Mutating an antibody Fv against a bacterial DUF4398 domain-containing protein

The starting design is an antibody Fv that sits against a largely helical surface of its target, a bacterial DUF4398 domain-containing protein. Nothing here has been measured in a laboratory: the structures and all effects on binding are computed.

Target sequence: MDRLVALAVVAVSLGACGGMSREAARREVQQLTVLYQENRPKFVVQKQEMIQAKSCERATALRAAADELVKEAAMSPSKDDTLTLVQMELNQAAKECRAK

Starting design: VH: QVQLQQSGPELEKPGASVKISCKASGYTFTGYLTNWVKQSHGKSLEWIGLIFPRYSYISYNQKFRGKATLTVDKSSSTAYMDLLSLTSEDSAVYFCARGKVRPNNFDYWGSGTPVTVSS VL: DIELTQSPAIMSASPGEKVTMTCSASSSVGPIHWYQQKSGTSPKRWIYDTSKLASGVPGRFSGSGSGNSYSLTISSVEAEDDATYYCQQDLLGLWTFGSGTKVEIK

Backbone model:
Amino acid sequence: MDRLVALAVVAVSLGACGGMSREAARREVQQLTVLYQENRPKFVVQKQEMIQAKSCERATALRAAADELVKEAAMSPSKDDTLTLVQMELNQAAKECRAK
Amino acid sequence: QVQLQQSGPELEKPGASVKISCKASGYTFTGYLTNWVKQSHGKSLEWIGLIFPRYSYISYNQKFRGKATLTVDKSSSTAYMDLLSLTSEDSAVYFCARGKVRPNNFDYWGSGTPVTVSS
Amino acid sequence: DIELTQSPAIMSASPGEKVTMTCSASSSVGPIHWYQQKSGTSPKRWIYDTSKLASGVPGRFSGSGSGNSYSLTISSVEAEDDATYYCQQDLLGLWTFGSGTKVEIK
Repeated sequence: MDRLVALAVVAVSLGACGGMSREAARREVQQLTVLYQENRPKFVVQKQEMIQAKSCERATALRAAADELVKEAAMSPSKDDTLTLVQMELNQAAKECRAK
Repeated sequence: QVQLQQSGPELEKPGASVKISCKASGYTFTGYLTNWVKQSHGKSLEWIGLIFPRYSYISYNQKFRGKATLTVDKSSSTAYMDLLSLTSEDSAVYFCARGKVRPNNFDYWGSGTPVTVSS
Repeated sequence: DIELTQSPAIMSASPGEKVTMTCSASSSVGPIHWYQQKSGTSPKRWIYDTSKLASGVPGRFSGSGSGNSYSLTISSVEAEDDATYYCQQDLLGLWTFGSGTKVEIK
């Protein structure tokens, strides 16, 4: 009982802060990176949807997750230019979303 | 020896357009970003945009959309910037600068192209 | 946009003095890069990834900082250090340069 109540309170508090978990945002950035490589026109559509959204929390969360993933990739011998290009696109989408 | 050779000074009238070139040598042009930077009257630096030829990727600072157009000629390893509808506010020195996708700092700079728009 | 405020805007120093300049960000950034520009020339990369010296940069230069506050230090200035120094944050799409610190050597 007490553990479930504590977990519910924590989950409600986290949900009130932005809706998208850090882990979900990180997975979506990796999926967007694959999409950018495989279907750039579809990626552009998804970017435009982020810019047009009523709320910019998703674009902001994805930008933050991309920043983390790029920093982690820089600590590895392999390079992933596409992830950094997706980071750039997400930074611009978040900025453009906020400017509306 | 990494070099970025820019076209010479430009003197233009208001309403004209100018095309600035940046010829790269000493590296694989398509594997790097080419950035463009504006410096007004020896003041601070403003990023205009970049081009990454490998992916046909172009990104602009929102402030310069409609003012600047970035292109490349891969066969000559040359980047270009067109400045459209010139006004006196476009009078500046314009630099091209190389960067990597990561880390994205400007490791080599061109000599700069002064553009003067007469009033 | 993230604003980078450099301080001081202008400083004077005599040869042999220690000089420290700062780059303050409006929000947490990192890493920060530094460029040296001498009058009438193009900028040169000077310090990158906050603390790494670019090739050919004298060992009297150092960079440090984290979060919102970064600095460039010259342990013992020389006449050739007369220049303007610019900081840069490299967050793509939010990318900015500082206003510059002009160092004048007496």

Numbering is sequential along each chain. Antibody residues are marked heavy or light, and unmarked residues belong to the target.

CDR-H2 supplies much of the starting interface. Heavy L50 rests on M88, heavy F52 and heavy Y55 lie against D81 and L85, and the backbone of heavy Y55 hydrogen-bonds to R40. Heavy Y57 meets Y36, L85 and E89, while heavy S59 hydrogen-bonds to Q92. In CDR-H3, heavy V101 touches D81 and T84. In CDR-L3, light L92 meets M88 and N91, and light L94 leans on K95. Salt bridges join heavy R54 to D81, heavy R65 to E96 and light D1 to K95.

Each step mutates the reference, meaning the best design so far, and is compared with it.

1. What does light L92F do in CDR-L3? It ranks worse, so the starting design remains the reference. The leucine rests on M88 and hydrogen-bonds to N91 through its backbone. Phenylalanine is also hydrophobic, though larger and flatter, but the variant cannot be placed reliably on the target, leaving the cause unclear.

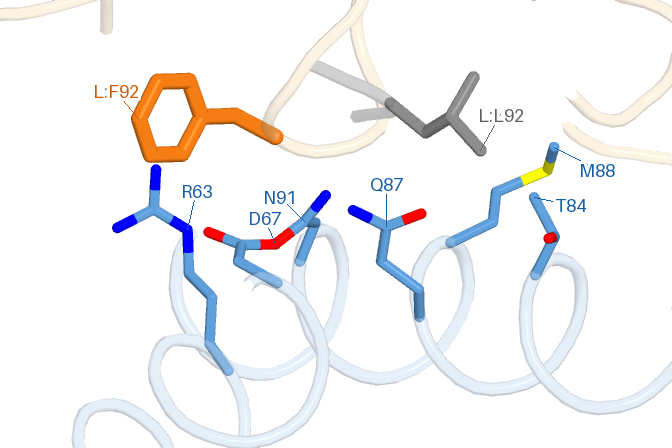
Light L92F laid onto the earlier design's pose, with the old side chain gray, the new one orange and target residues, including Q87, M88 and N91, blue. These views use one predicted model apiece and draw its polar contacts as dashes; the text counts only contacts that most of the models share.

2. How does heavy Y57F fare together with light L94E? Predicted binding is improved, and both mutations are carried forward. Where light L94 simply leans on K95, the glutamate forms salt bridges with K95 and R63, a plausible gain from matching charges. Without its hydroxyl, heavy position 57 loses the hydrogen bond to E89, and its ring leaves Y36 and L85 to lie on M88 and E89. The whole antibody shifts: heavy Y55 settles against Y36 and R40, and the heavy I58 backbone bonds to Q92, while heavy Q62 parts from E96 and light D1 from K95. Neither mutation can be credited alone.

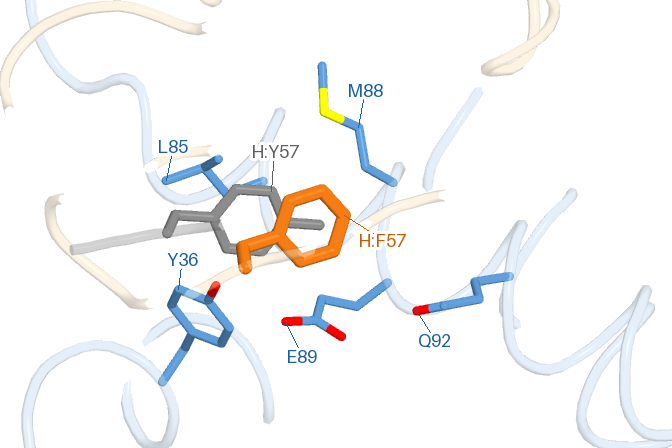
Heavy Y57F with target residues Y36, L85, M88, E89 and Q92.

3. What comes of heavy F52T/R102L, in CDR-H2 and CDR-H3? The pair ranks far worse and is dropped. In the reference, heavy F52 covers L85, while heavy R102 only grazes the surface around V70, A73 and T84. The variant has no dependable placement. Threonine may be too small to cover L85, but its effect cannot be separated from the loss of the arginine.

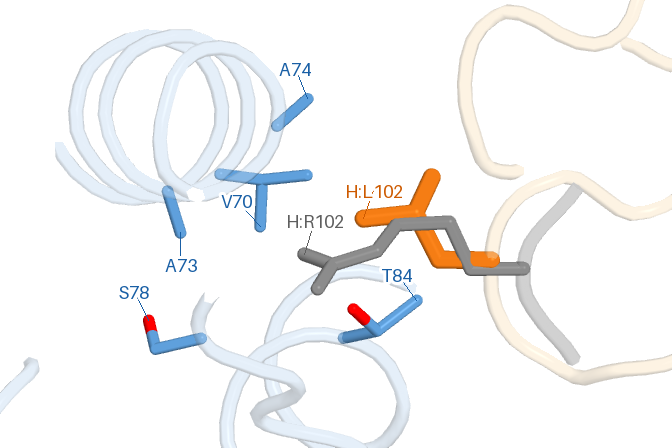
Heavy R102L with target residues V70, A73, A74, S78 and T84.

4. Does heavy S56G, in CDR-H2, make a difference? The modelled interaction gets stronger, and this becomes the reference. Neither serine nor glycine holds a lasting contact with the target, so contacts do not explain the gain. Glycine allows backbone angles that other residues disfavor, which may help the loop position heavy Y55 and heavy F57 on either side.

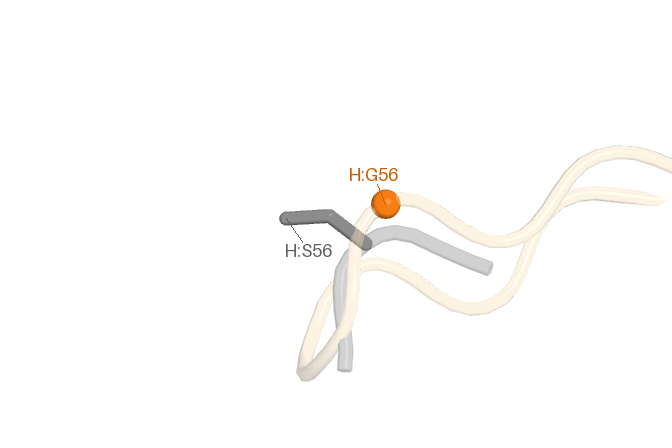
Heavy S56G, with no target residue near enough to be drawn.

5. What happens with heavy F57S/I58V/S59Y plus light E94I? The combination is predicted to be severely damaging and is not kept. Serine at heavy 57 hydrogen-bonds to Y36 and R40, while the new heavy Y59 takes over M88 and E89, hydrogen-bonding to the latter. However, heavy 58 loses its backbone bond to Q92, and light 94 trades its salt bridges with R63 and K95 for contact with N91. The new interactions apparently fail to repay these losses.

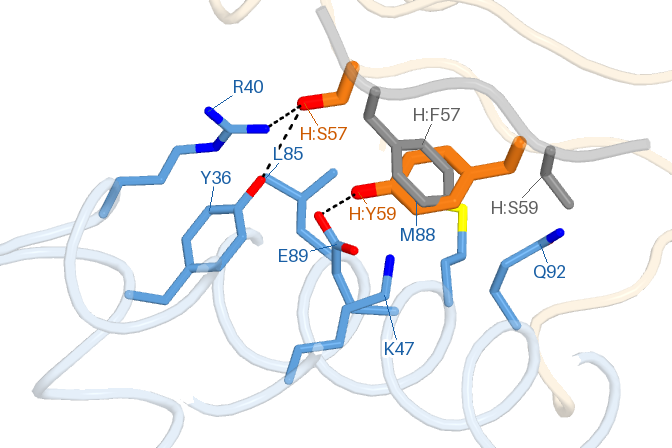
Heavy F57S/S59Y with target residues including Y36, R40, M88, E89 and Q92.

6. How does the design respond to heavy R54K with light L92Y/W95T? It is expected to be a stronger binder and becomes the reference. Light L92, by now lying against D67 and K71 with a backbone bond to Q87, gives way to a tyrosine that spans R63, D67, Q87 and N91 and hydrogen-bonds to D67. A ring bearing a hydroxyl plausibly suits this polar patch, though the phenylalanine of step 1 sits in a different background and is no clean comparison. Light W95T gives up contact with M88, and light E94 loses R63, while heavy F57 gains L85 and Q92. Heavy 54 has no stable contact at this stage as either arginine or lysine. The credit belongs to the set.

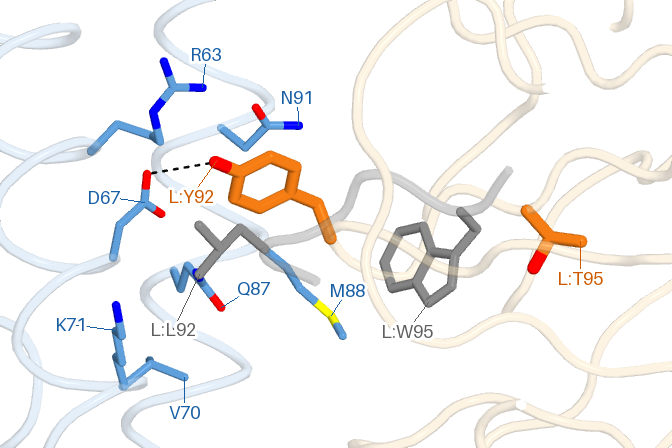
Light L92Y/W95T with target residues including R63, D67, Q87, M88 and N91.

7. What about heavy G31S/F52H/N105T with light D90S? This set ranks better, and all of it is carried forward. Histidine at heavy 52 lies on L85 as phenylalanine does, so a more polar ring can serve there. Heavy S31, in CDR-H1, just brushes D81, and heavy 105 and light 90 make no regular contact before or after. Heavy F57 loses L85. These small changes do not explain the improvement.

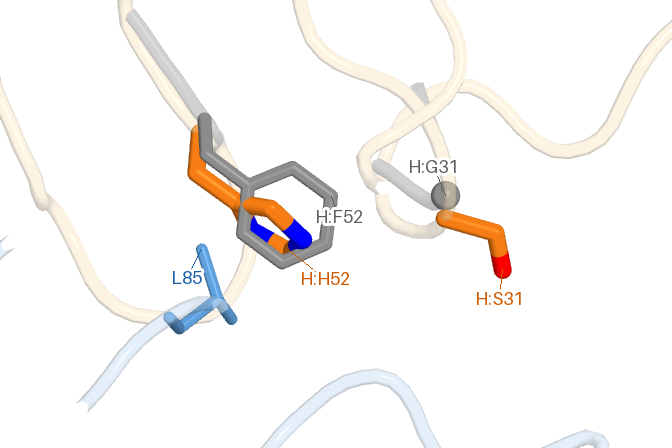
Heavy G31S/F52H with target residue L85.

8. Does heavy Y55W change anything? Predicted binding is essentially unchanged, and the reference keeps its tyrosine. Tryptophan preserves the contacts with Y36 and L85 and the backbone bond to R40, and also reaches Q37. The site seems to have room for a larger ring without rewarding it.

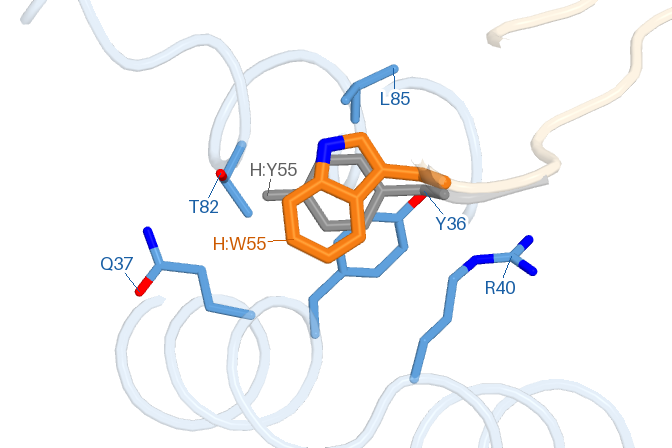
Heavy Y55W with target residues Y36, Q37, R40, T82 and L85.

9. Where does heavy Y55K/I58L lead? The modelled interaction gets much weaker, and the reference stands. Both backbone bonds, to R40 and Q92, survive, but lysine touches L85 without reaching Y36. Heavy H52 also loses L85, heavy F57 loses Q92 and light Y92 loses R63, although the light chain gains contacts with K71 and K95. Uncovering Y36 and bringing a positive charge near R40 may both be costly, and heavy I58L may contribute.

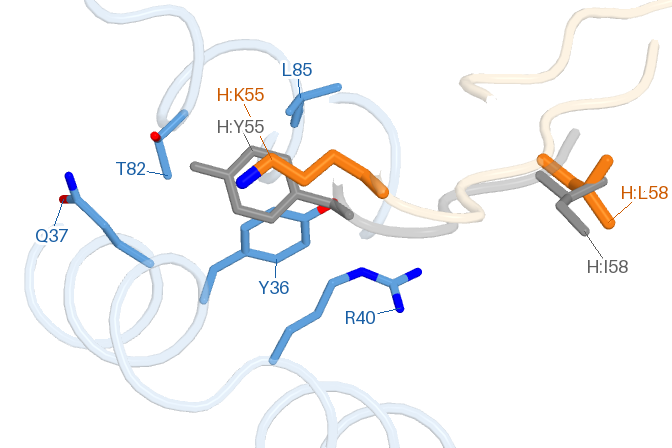
Heavy Y55K/I58L with target residues Y36, Q37, R40, T82 and L85.

10. And heavy Y55E/I58L with light G93L? This variant ranks far worse and is set aside. Its position on the target is too uncertain to read contacts from. Glutamate might seem a partner for R40, but it is probably a poor substitute for a ring against Y36 and L85. The other mutations could matter too, since heavy I58 bonds to Q92 and light G93 lies close to M88.

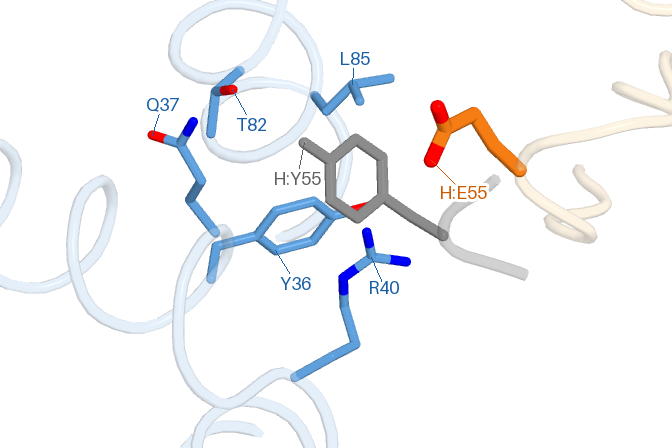
Heavy Y55E with target residues Y36, Q37, R40, T82 and L85.

11. What is the effect of heavy S31V/H52G/F57A with light Y92D? Predicted binding is sharply reduced, so none of these is kept. Three rings disappear at once. Heavy G52 no longer holds L85, heavy A57 only skims the surface around M88 and E89, and light D92 retains just a faint touch on Q87 and N91, with no bond to D67. Heavy V31 makes no lasting contact, and heavy I58 loses Q92. New contacts elsewhere, including heavy L50 on M88, apparently cannot replace so much packing.

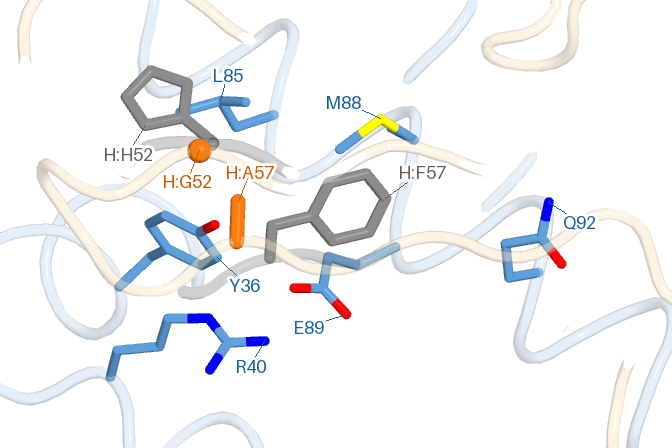
Heavy H52G/F57A with target residues Y36, R40, L85, M88, E89 and Q92.

12. How does heavy S31D/Y55R compare? It is expected to be a much weaker binder and is discarded. Like lysine, arginine at heavy 55 keeps L85 and the backbone bond to R40 but loses Y36. Again heavy H52 comes off L85 and heavy F57 off Q92, and here heavy R102 moves from T84 to A73 and the backbone of D80. Heavy D31 has no stable contact, though repulsion from D81 could add to the cost.

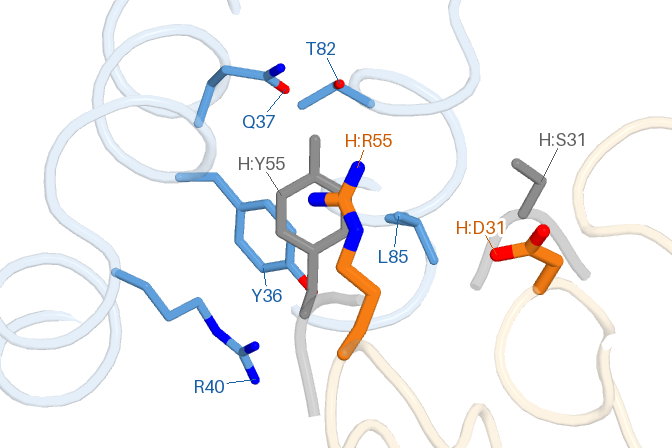
Heavy S31D/Y55R with target residues Y36, Q37, R40, T82 and L85.

13. What follows from heavy Y55S/S59G? Predicted binding is reduced, and the reference stays. Serine at heavy 55 still touches Y36 and bonds to R40 through its backbone, but falls short of L85. Heavy 59 only brushes Q92 either way. Heavy F57 loses Q92 and heavy R102 loses T84, while light D1 regains K95. Less cover for L85 is a plausible cause, although the glycine may also loosen the loop.

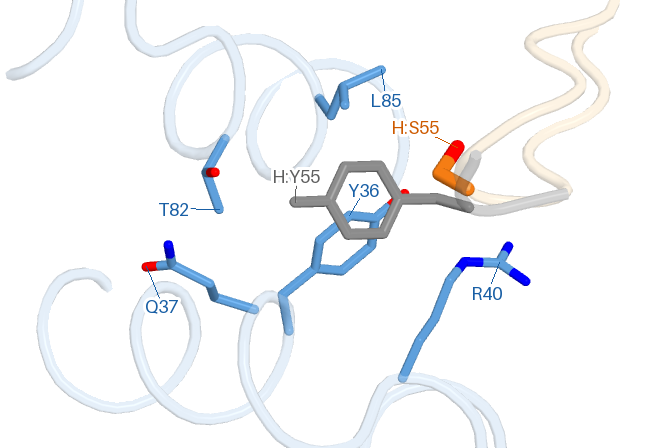
Heavy Y55S with target residues Y36, Q37, R40, T82 and L85.

14. What does heavy R102K do in CDR-H3? It is predicted to be tolerated, with no clear gain, so arginine stays. The lysine exchanges contact with T84 for a hydrogen bond to the backbone of V70. Both side chains are long and positively charged, and the trade appears about even.

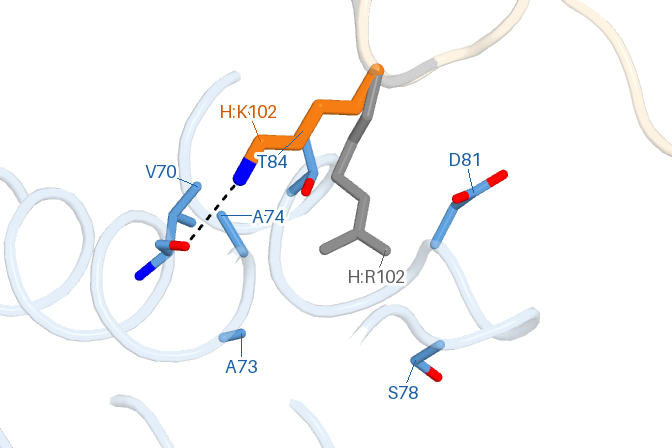
Heavy R102K with target residues V70, A73, A74, S78, D81 and T84.

15. How does heavy Y55M turn out? It ranks about the same and does not replace the reference. Methionine reaches both Y36 and L85 and keeps the backbone bond to R40. Together with step 8, this suggests that the position needs an uncharged side chain able to span both target residues, with or without a ring.

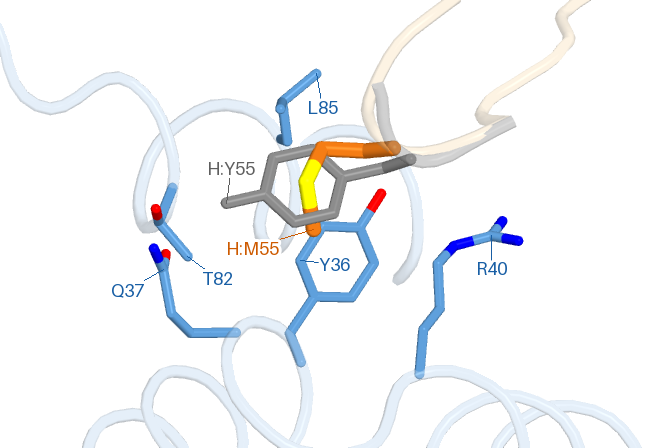
Heavy Y55M with target residues Y36, Q37, R40, T82 and L85.

16. What results from heavy Y55L/F57L with light G93L? The modelled interaction gets far weaker, and the reference is retained. Heavy L55 holds L85 but loses Y36 and the bond to R40, and heavy L57 holds M88 but loses E89 and Q92. Light L93 and heavy S59 now press on M88, yet heavy H52 leaves L85, and light Y92 loses R63 and its bond to D67. Hydrophobic character alone seems insufficient without the reach and shape to match, though no single mutation can be blamed.

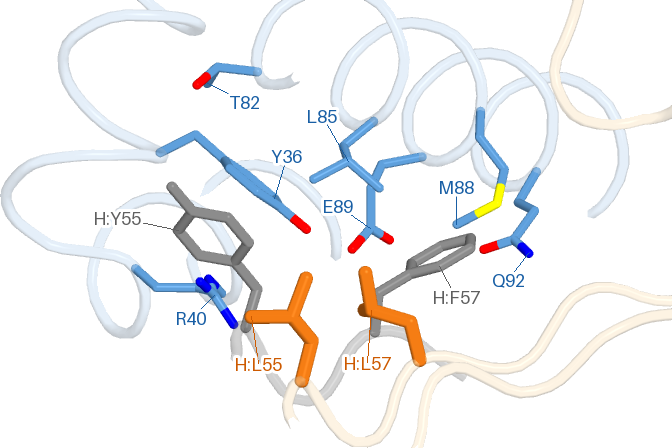
Heavy Y55L/F57L with target residues including Y36, R40, L85, M88, E89 and Q92.

The best design overall is the one from step 7. It carries heavy G31S/F52H/R54K/S56G/Y57F/N105T and light D90S/L92Y/L94E/W95T, ranks far better than the start, and has a confidently predicted interface.

Final design: VH: QVQLQQSGPELEKPGASVKISCKASGYTFTSYLTNWVKQSHGKSLEWIGLIHPKYGFISYNQKFRGKATLTVDKSSSTAYMDLLSLTSEDSAVYFCARGKVRPNTFDYWGSGTPVTVSS VL: DIELTQSPAIMSASPGEKVTMTCSASSSVGPIHWYQQKSGTSPKRWIYDTSKLASGVPGRFSGSGSGNSYSLTISSVEAEDDATYYCQQSLYGETTFGSGTKVEIK

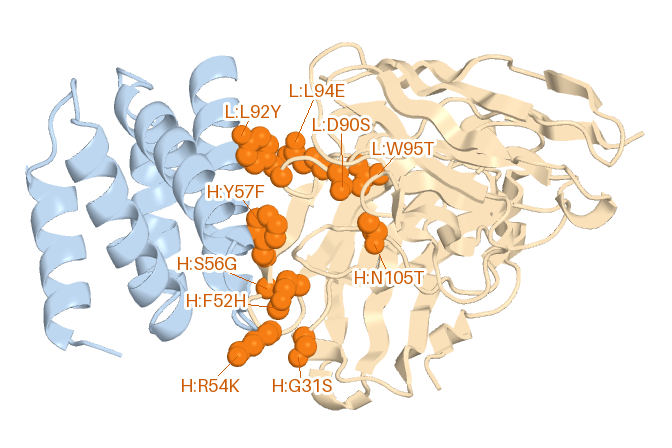
The whole final complex, with the target pale blue, the antibody pale orange and the side chains that differ from the start as orange spheres.

What, then, does this target want from a binder? The predictions favor a CDR-H2 that covers Y36, L85 and M88 with sizeable side chains: histidine or phenylalanine at heavy 52; tyrosine, tryptophan or methionine at heavy 55; and phenylalanine at heavy 57, lying across M88, E89 and Q92. Backbone hydrogen bonds from heavy 55 to R40 and heavy 58 to Q92 secure the loop, and glycine at heavy 56 is the only gain traced to a single mutation. In CDR-H3, heavy V101 covers D81, T84 and L85, and heavy 102 accepts arginine or lysine.

On the polar surface alongside, the predictions favor tyrosine at light 92 to bond with D67, glutamate at light 94 facing K95, and the framework's heavy R65 facing E96. They disfavor light L92F in the starting design. They also disfavor variants that put a charge at heavy 55, replace the rings at heavy 52, heavy 57 or light 92 with smaller non-aromatic side chains, or remove the acid at light 94, although these warnings all come from mutations made in combination.